User: A binder for this site on bacterial pantothenate synthetase has to cover aromatic and aliphatic side chains that lie among acids and arginines. Burying the first kind is generally favorable, while burying a charge without a partner is costly. How do individual mutations affect that balance?

Target sequence: MLVCNTISEIRAFVREARSKGRSIGFVPTMGYLHEGHLELMRRAKERCDTVVISIFVNPTQFGPNEDYDRYPRDLERDARLAGQVGVDAIFNPSVEEMYPAGYCTYVDVERLTGKLCGLSRPGHFRGVCTVVTKLFNIVKPDYAFFGQKDAQQALVIKRMAADLNMDLEVITVPTVREADGLAMSSRNVYLDPEQRRAALVLSRSLEKAGEAFRAGERDASKLRQMVLDMIKAEPLANIDYVEIYSYPELEPLDQINGPALLALAVKIGQTRLIDNAILGQL

Starting minibinder, 93 residues: MFSLENSPRDQIINFLMFFRTIVKGDPEAFKEYEELLKKNIDILKKILASDEKEAAKLALEFMDENKDFFKKYLGEGDKSYDSLIKVLKSYLQ

Structure prediction before any mutation:
């Protein structure tokens, strides 16, 4: 496994792999790897001949009151974990390599930032779109992999790649789940045993809606109401939202005639959990 | 993953998720990790419910109480534990 600290080094690696007819899979990260990151890398390894990851904490995503230096880093541990899952190269650039003095170019995506999890975060998606565009131009992958758990981020990146005519495919990887179906999330450590049991209503309600959809139900309001009713029956659950939109357009719909995103946010005690399912996509 | 949460409550759970990845392949270590979370659920809930400075204080207390456990499985050259401690202390300025 190769570790590249410069744009020139990772470009040389990718060009050599391409000269041998190898496909390039890419997983961008900010390091501090966990099971969710490793699943993205396994999926990339299954699909692609060569897997590249990036480890770069993007300073342009931080607000004025956030400290870039507050993000924990352990490159040696991250490299070991990545190597164990078969990653071929790590791109770990400095801030100066990515954003030299006088840097003044940004990428934004509009509309999608206001439709899913409520309020948009000012400047966040500009920082994400900018760094991802840079990484895509540096690595030039055939496939890039993002988790379905953060559906809005994945959709923003998909829209950006499509609108800018980038010659790659953005793949969303299904959410990693515990054995009982609970979506894997760092927030799960805040659930006591009763809350942990109650949290299963998120995945179970999505599964029930999926069953009804496969059985022929196409009325978005009926599927949405089924999910609402199941979650309301759980005393520890407080619904923030349950929504069904066309996928990937995120437009309102009455009848589900193509892929649809069923997304929800629920508070279990003080812990806000999110989950989603894509209906009608294989 | 490009969505960063930068509060003390997010720092602690990101560390715990990272640590879980390290111990999941060792059944005894993973069992001890799960028991640690169960034993400390009250302080973890307080961290979630607290403002930034109080959450940082509680997170430092939690990390210190469990230091030997974390260092046991992270190993001698561990930078992630000490890095997290430095970050948590920065919220107390």
């Amino acid at each position: 496994m190769l570790v590249c600290n410069t744009i020139s080094e990772i470009r040389a690696f990718v060009r050599e792999a391409r000269s041998k007819g190898r496909s390039i899979g890419f997983v961008p990260t900010m390091g501090y790897l966990h099971e969710g990151h490793l699943e993205l890398m396994r999926r990339a390894k299954e699909r692609c001949d060569t897997v590249v990851i990036s480890i770069f904490v993007n300073p342009t995503q931080f607000g004025p009151n956030e400290d870039y230096d507050r993000y924990p880093r352990d490159l040696e541990r991250d490299a070991r974990l990545a190597g164990q899952v078969g990653v071929d190269a790590i791109f770990n650039p400095s801030v100066e390599e990515m954003y030299p003095a006088g840097y003044c170019t940004y990428v934004d995506v509009e509309r999608l930032t206001g439709k899913l999890c409520g309020l948009s975060r000012p400047g966040h998606f500009r920082g994400v779109c900018t760094v991802v565009t840079k990484l895509f131009n540096i690595v030039k992958p055939d496939y890039a992999f993002f988790g379905q758990k953060d559906a809005q981020q994945a959709l923003v990146i998909k829209r950006m790649a499509a609108d800018l005519n980038m010659d790659l495919e953005v793949i969303t990887v299904p959410t990693v789940r515990e054995a009982d179906g609970l979506a894997m999330s760092s927030r799960n450590v805040y659930l006591d045993p009763e809350q942990r049991r109650a949290a299963l209503v998120l995945s179970r309600s999505l599964e029930k809606a999926g069953e009804a959809f496969r059985a022929g139900e196409r009325d978005a309001s009926k599927l949405r109401q089924m999910v609402l009713d199941m979650i309301k029956a759980e005393p520890l659950a407080n619904i923030d939202y349950v929504e069904i939109y066309s996928y990937p357009e995120l437009e309102p719909l009455d009848q589900i005639n193509g892929p649809a995103l069923l997304a929800l946010a629920v508070k279990i005690g003080q812990t806000r959990l999110i989950d989603n399912a894509i209906l009608g996509q294989l | 993953m490009f969505s960063l949460e930068n509060s003390p409550r997010d720092q602690i759970i990101n560390f715990l998720m990272f640590f879980r990845t390290i111990v999941k392949g060792d059944p005894e270590a993973f069992k001890e990790y799960e028991e640690l979370l169960k034993k400390n659920i009250d302080i973890l809930k307080k961290i979630l419910a607290s403002d930034e400075k109080e959450a940082a204080k509680l997170a430092l207390e939690f990390m210190d109480e469990n230091k030997d456990f974390f260092k046991k499985y992270l190993g001698e050259g561990d930078k992630s534990y000490d890095s997290l401690i430095k970050v948590l202390k920065s919220y107390l300025q």

Reply: All the structures and binding effects discussed here are computed predictions, not measurements. The binder's first helix forms the middle of the interface, running past the target's Y190, S186, H34 and R77. The binder's N-terminal loop reaches a pocket lined by target Q61, V128 and V132, its second helix covers target V189 and Y190, and its fourth meets target R70. Each variant is compared with the working design, meaning the best one so far.

User: What does F18R do in the binder's first helix?

Reply: It is predicted to impair binding. Binder F18 rests against the target's Y32, R77 and L81, whereas the arginine variant has no reliable modelled placement. Losing the ring's packing may be costly in this particular sequence, but there are no trustworthy new contacts to test that idea.

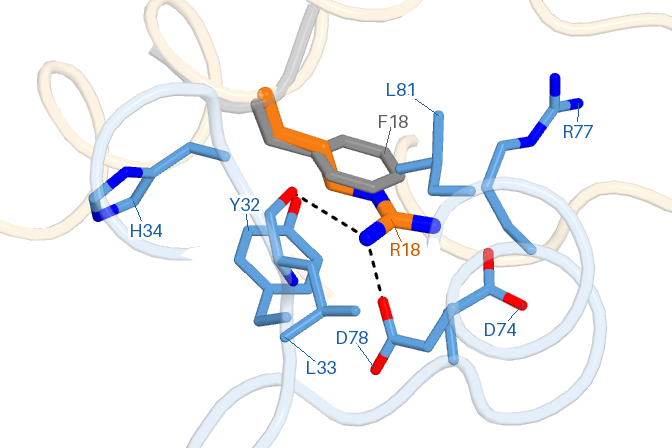
Binder mutation F18R, with the old side chain in gray, the new one in orange, and target residues including Y32, R77 and L81 in blue. The close-ups each come from a single predicted structure, whose polar contacts are dashed; the text follows the consensus of the predictions, so the two can differ.

User: And N14Y, one turn earlier?

Reply: This variant is inferior by the score. Binder N14 only grazes target Y32 and S186, and with tyrosine the arrangement of the complex becomes uncertain. A light contact need not mean spare room, and the ring may be too large here.

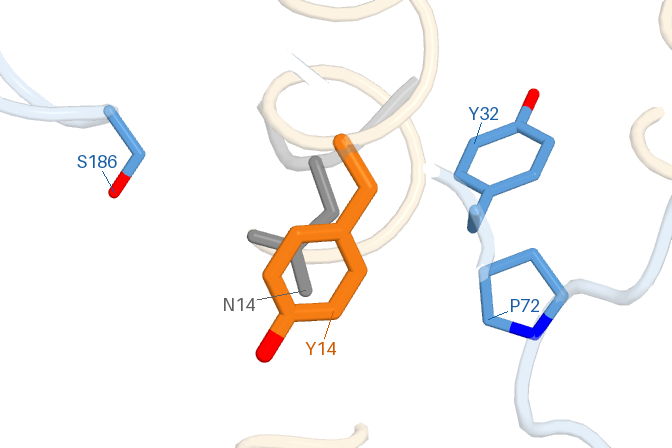
Binder mutation N14Y beside target Y32, P72 and S186.

User: How does F18Y fare?

Reply: It is predicted to bind worse. Tyrosine keeps the ring that meets target Y32, R77 and L81, but adds a hydroxyl that needs water or a hydrogen-bond partner. It may find neither, though the model is too uncertain to tell.

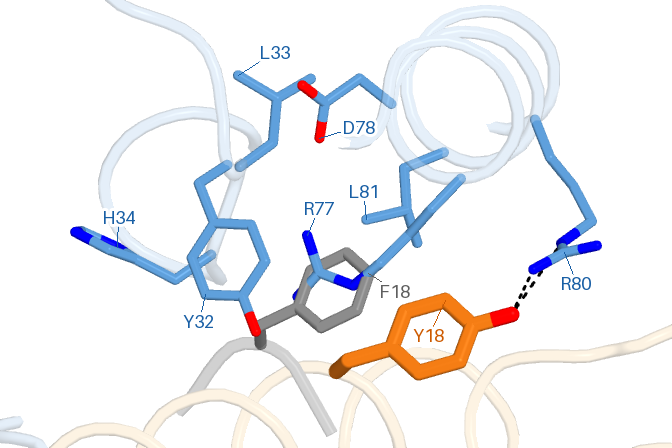
Binder mutation F18Y with target Y32, R77, D78 and L81.

User: What about I22T, further along that helix?

Reply: The predicted effect is negative. Binder I22 lies against target R77, whose side chain offers a hydrocarbon stem as well as a charge. The smaller, more polar threonine may cover it less well, although no dependable pose emerges.

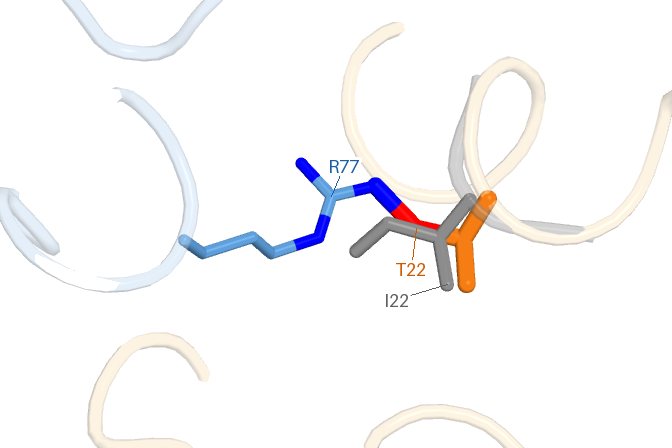
Binder mutation I22T next to target R77.

User: What happens with R20H, also in the first helix?

Reply: It is predicted to bind far worse. Binder R20 forms salt bridges with target E35 and E178, and the histidine variant cannot be placed with confidence. Histidine is shorter and mostly uncharged at neutral pH, so the likely loss is both reach and charge. The starting sequence remains the working design.

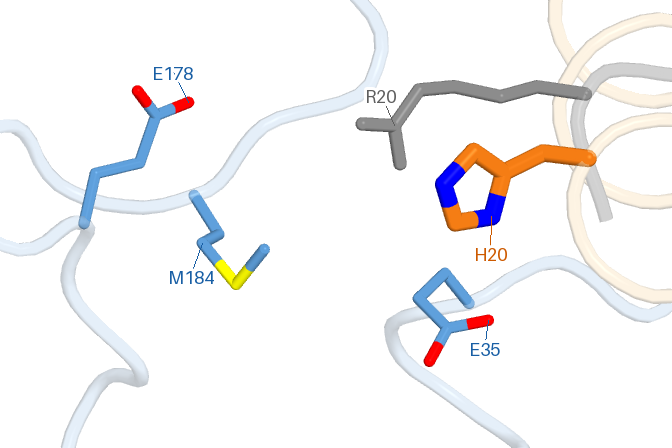
Binder mutation R20H with target E35, E178 and M184.

User: And R9Q, at the start of that helix?

Reply: R9Q is predicted to improve binding and enters the working design. Both residues make a backbone hydrogen bond with target Y190, so the local contact does not explain the gain. Elsewhere, binder N14 gains a hydrogen bond to target S186, while binder L4 loses contact with target Y71. The binder may be settling a little differently.

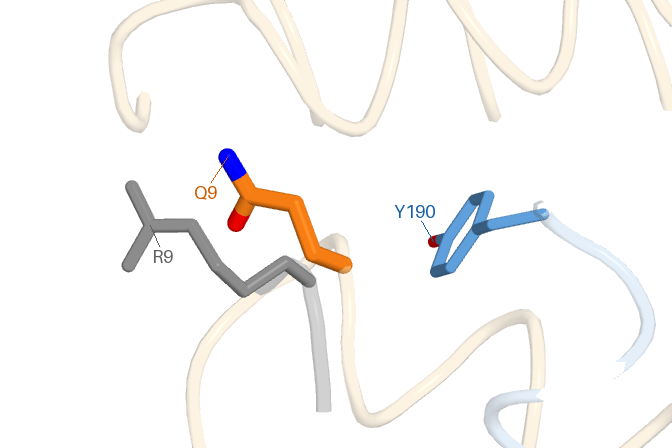
Binder mutation R9Q beside target Y190.

User: What does I13A do, one turn further on?

Reply: It is far superior by the score and is carried forward with R9Q. Binder I13 touches target S186, R187, V189 and Y190, while alanine touches only S186. In the binder's loop, M1 gains contact with target G36, and L4 with target R121. A plausible reading is that the branched isoleucine crowds this stretch of the target, whereas alanine, which also favors helices, lets the binder sit more comfortably. Touching more residues does not always mean fitting better.

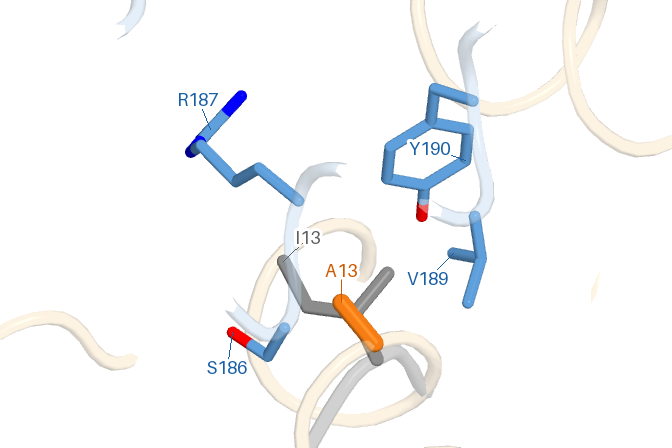
Binder mutation I13A with target S186, R187, V189 and Y190.

User: How about S3I, in the N-terminal loop?

Reply: Predicted binding is about the same, so serine stays. Binder S3 brushes target M30 and Y71, and isoleucine comes just as lightly against target R121, H124, D150 and Q153. Binder F2 gains a backbone hydrogen bond to target Q153, but binder M1 and L4 lose some packing. These changes may cancel.

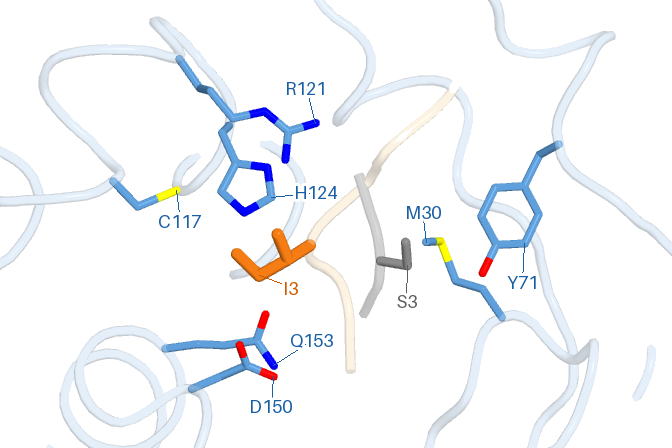
Binder mutation S3I among target M30, Y71, R121, H124, D150 and Q153.

User: And L4V, next door?

Reply: The predicted effect is roughly neutral, and leucine is kept. Binder L4 meets target Q61, R121 and H124, while valine meets Q61, F62 and E66. The loop seems able to exchange one patch for another.

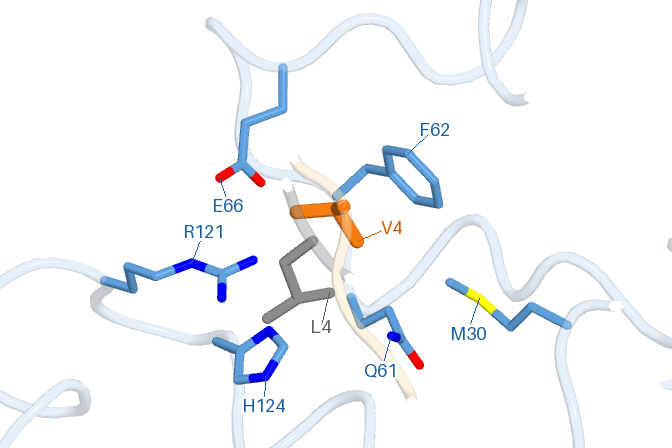
Binder mutation L4V with target Q61, F62, E66, R121 and H124.

User: What does M17Q do in the middle of the first helix?

Reply: The two designs are about level by the score, so methionine remains. Binder M17 nestles against target H34, M184, S185 and S186. Glutamine, similar in length but polar, retains H34 and S186, and binder S80 gains a hydrogen bond to target D74, perhaps offsetting the lost packing.

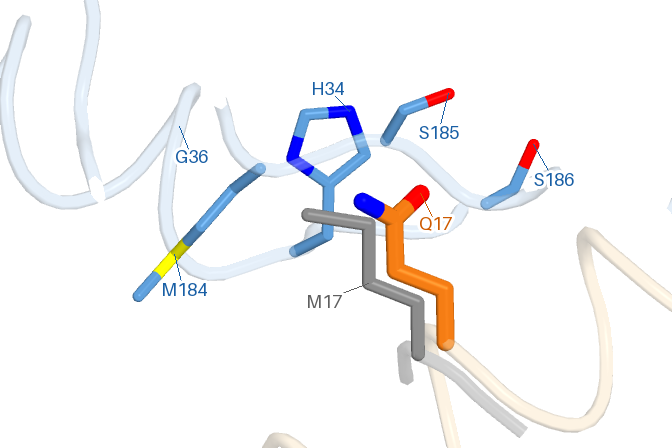
Binder mutation M17Q with target H34, M184, S185 and S186.

User: What about T21H, a turn later?

Reply: It is predicted to impair binding. Binder T21 sits against target E35 and hydrogen-bonds to its backbone. Histidine instead bonds to the E35 side chain and touches target L38. Among other shifts, binder D78 gains a salt bridge with target R80, and binder M17 loses contact with target M184. The compact threonine's link to the backbone may be worth more than the replacements.

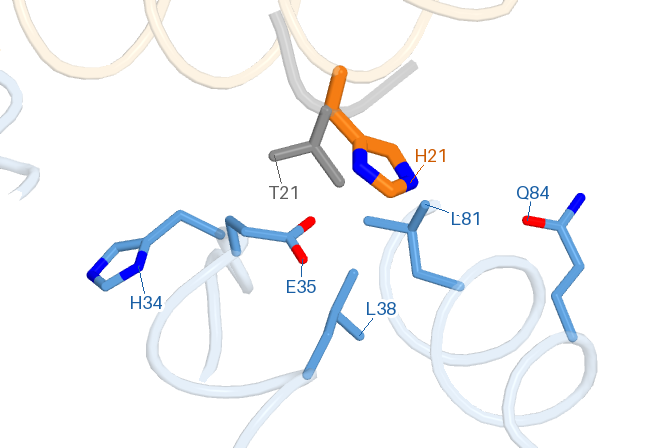
Binder mutation T21H near target H34, E35 and L38.

User: And T21K at the same position?

Reply: Lysine is also predicted to bind worse, so threonine stays. It still touches target E35, but lacks the backbone hydrogen bond and brings its positive charge close to target R42. The binder's N-terminal loop also trades packing for hydrogen bonds. Repulsion may contribute, though the missing backbone bond is a loss that both mutations share.

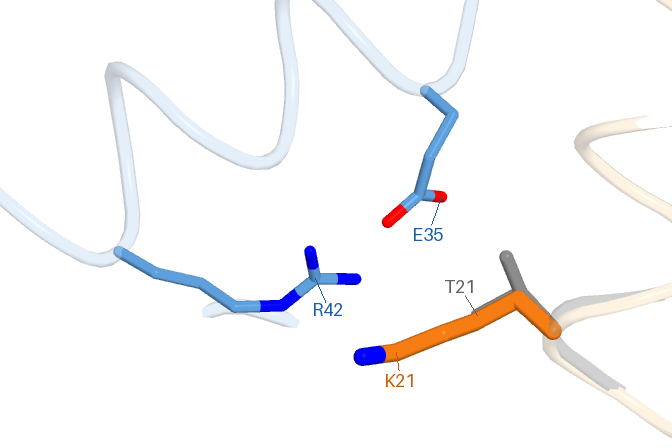
Binder mutation T21K with target E35 and R42, the old binder laid onto the new pose.

User: How does L44S fare in the second helix?

Reply: It is inferior by the score and is not kept. Both leucine and serine contact target Y190, but serine offers the ring much less nonpolar surface, which probably matters. Binder I47 gains contact with that tyrosine, while more distant changes include the loss of binder T21's bond to the target E35 backbone.

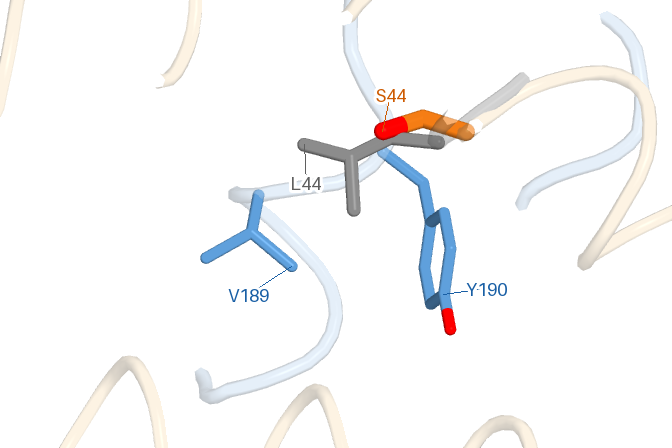
Binder mutation L44S beside target V189 and Y190.

User: What does F18R do in the working design carrying R9Q/I13A?

Reply: Here the predicted effect is positive, and the mutation is kept. Binder F18 contacts target R77 and L81. Arginine lies along target Y32 and R77, hydrogen-bonds to the backbones of target L33 and D74, and forms salt bridges with target D74 and D78. Binder L4 loses its contact with target R121. Arginine appears to suit this mixed patch because its stem can pack while its charged tip finds partners.

The same mutation is predicted to impair binding in the starting sequence. R9Q/I13A may seat the helix so that those partners come within reach, but no variant shows whether one of the two mutations or both are needed.

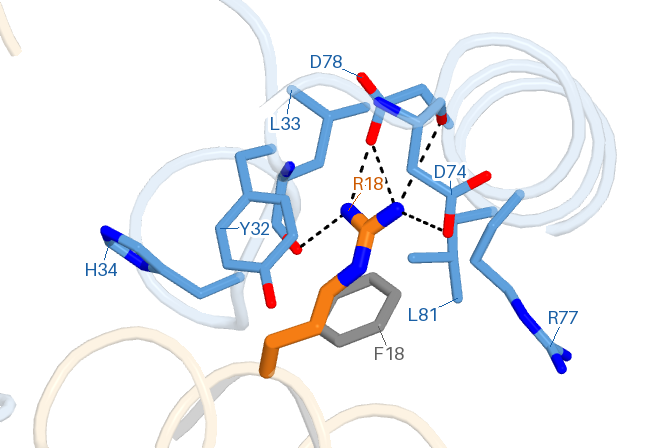
Binder mutation F18R with target Y32, L33, D74, R77 and D78.

User: And L4M, in the N-terminal loop?

Reply: Predicted binding is essentially unchanged, so leucine stays. Methionine keeps leucine's contacts with target Q61, F62 and H124 and adds R121. Together with valine, this suggests that the position accepts several nonpolar shapes.

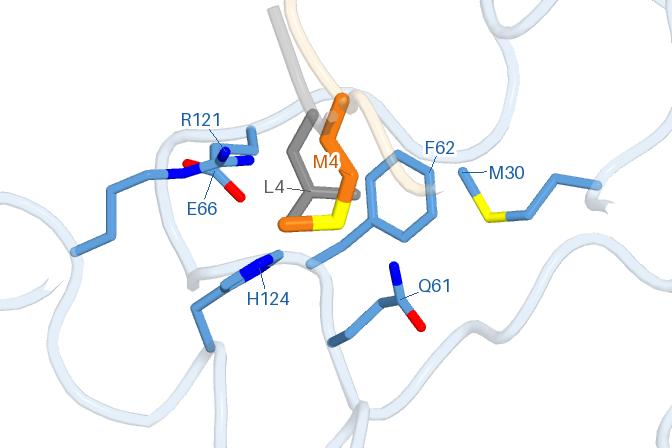
Binder mutation L4M with target Q61, F62, R121 and H124.

User: Which design is best overall?

Reply: The R9Q/I13A/F18R variant, which is predicted to bind far better than the start and has a confidently modelled interface.

Its sequence: MFSLENSPQDQIANFLMRFRTIVKGDPEAFKEYEELLKKNIDILKKILASDEKEAAKLALEFMDENKDFFKKYLGEGDKSYDSLIKVLKSYLQ

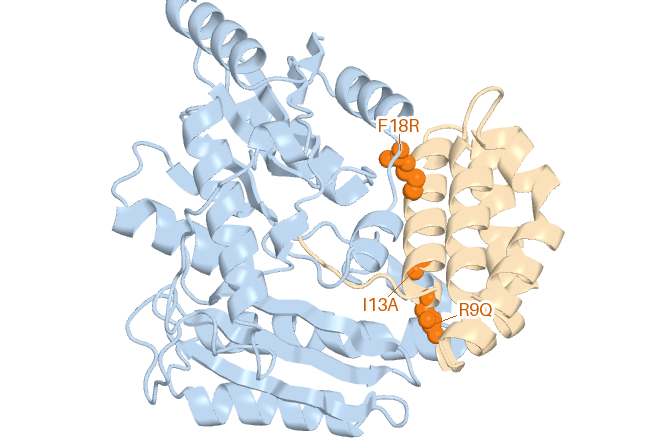
The whole final complex, with the target in pale blue, the binder in pale orange, and the R9Q/I13A/F18R side chains as orange spheres.

User: What does this target want from a binder?

Reply: The predictions favor a first helix with a small residue, alanine, at position 13 facing target S186, and glutamine over arginine at 9. With those in place, they favor arginine at binder position 18, reaching target D74 and D78. They also favor keeping the binder's long, positive R20 near target E178, its compact T21 bonded to the target E35 backbone, and its nonpolar I22 and L44 against target R77 and Y190, respectively.

Other modelled contacts are untested by mutation: binder F2 in the pocket by target V128 and V132, binder D10 and K45 paired with target R187 and D192, and the binder's fourth helix on target R70. Binder positions 3, 4 and 17 tolerate the substitutions tried.

On the binder, the predictions argue against bulk at 13, tyrosine at 14 or 18, histidine at 20, histidine or lysine at 21, and small polar residues at 22 or 44. Several of these preferences come only from the starting sequence, and as F18R shows, a mutation's predicted effect can reverse when other positions change.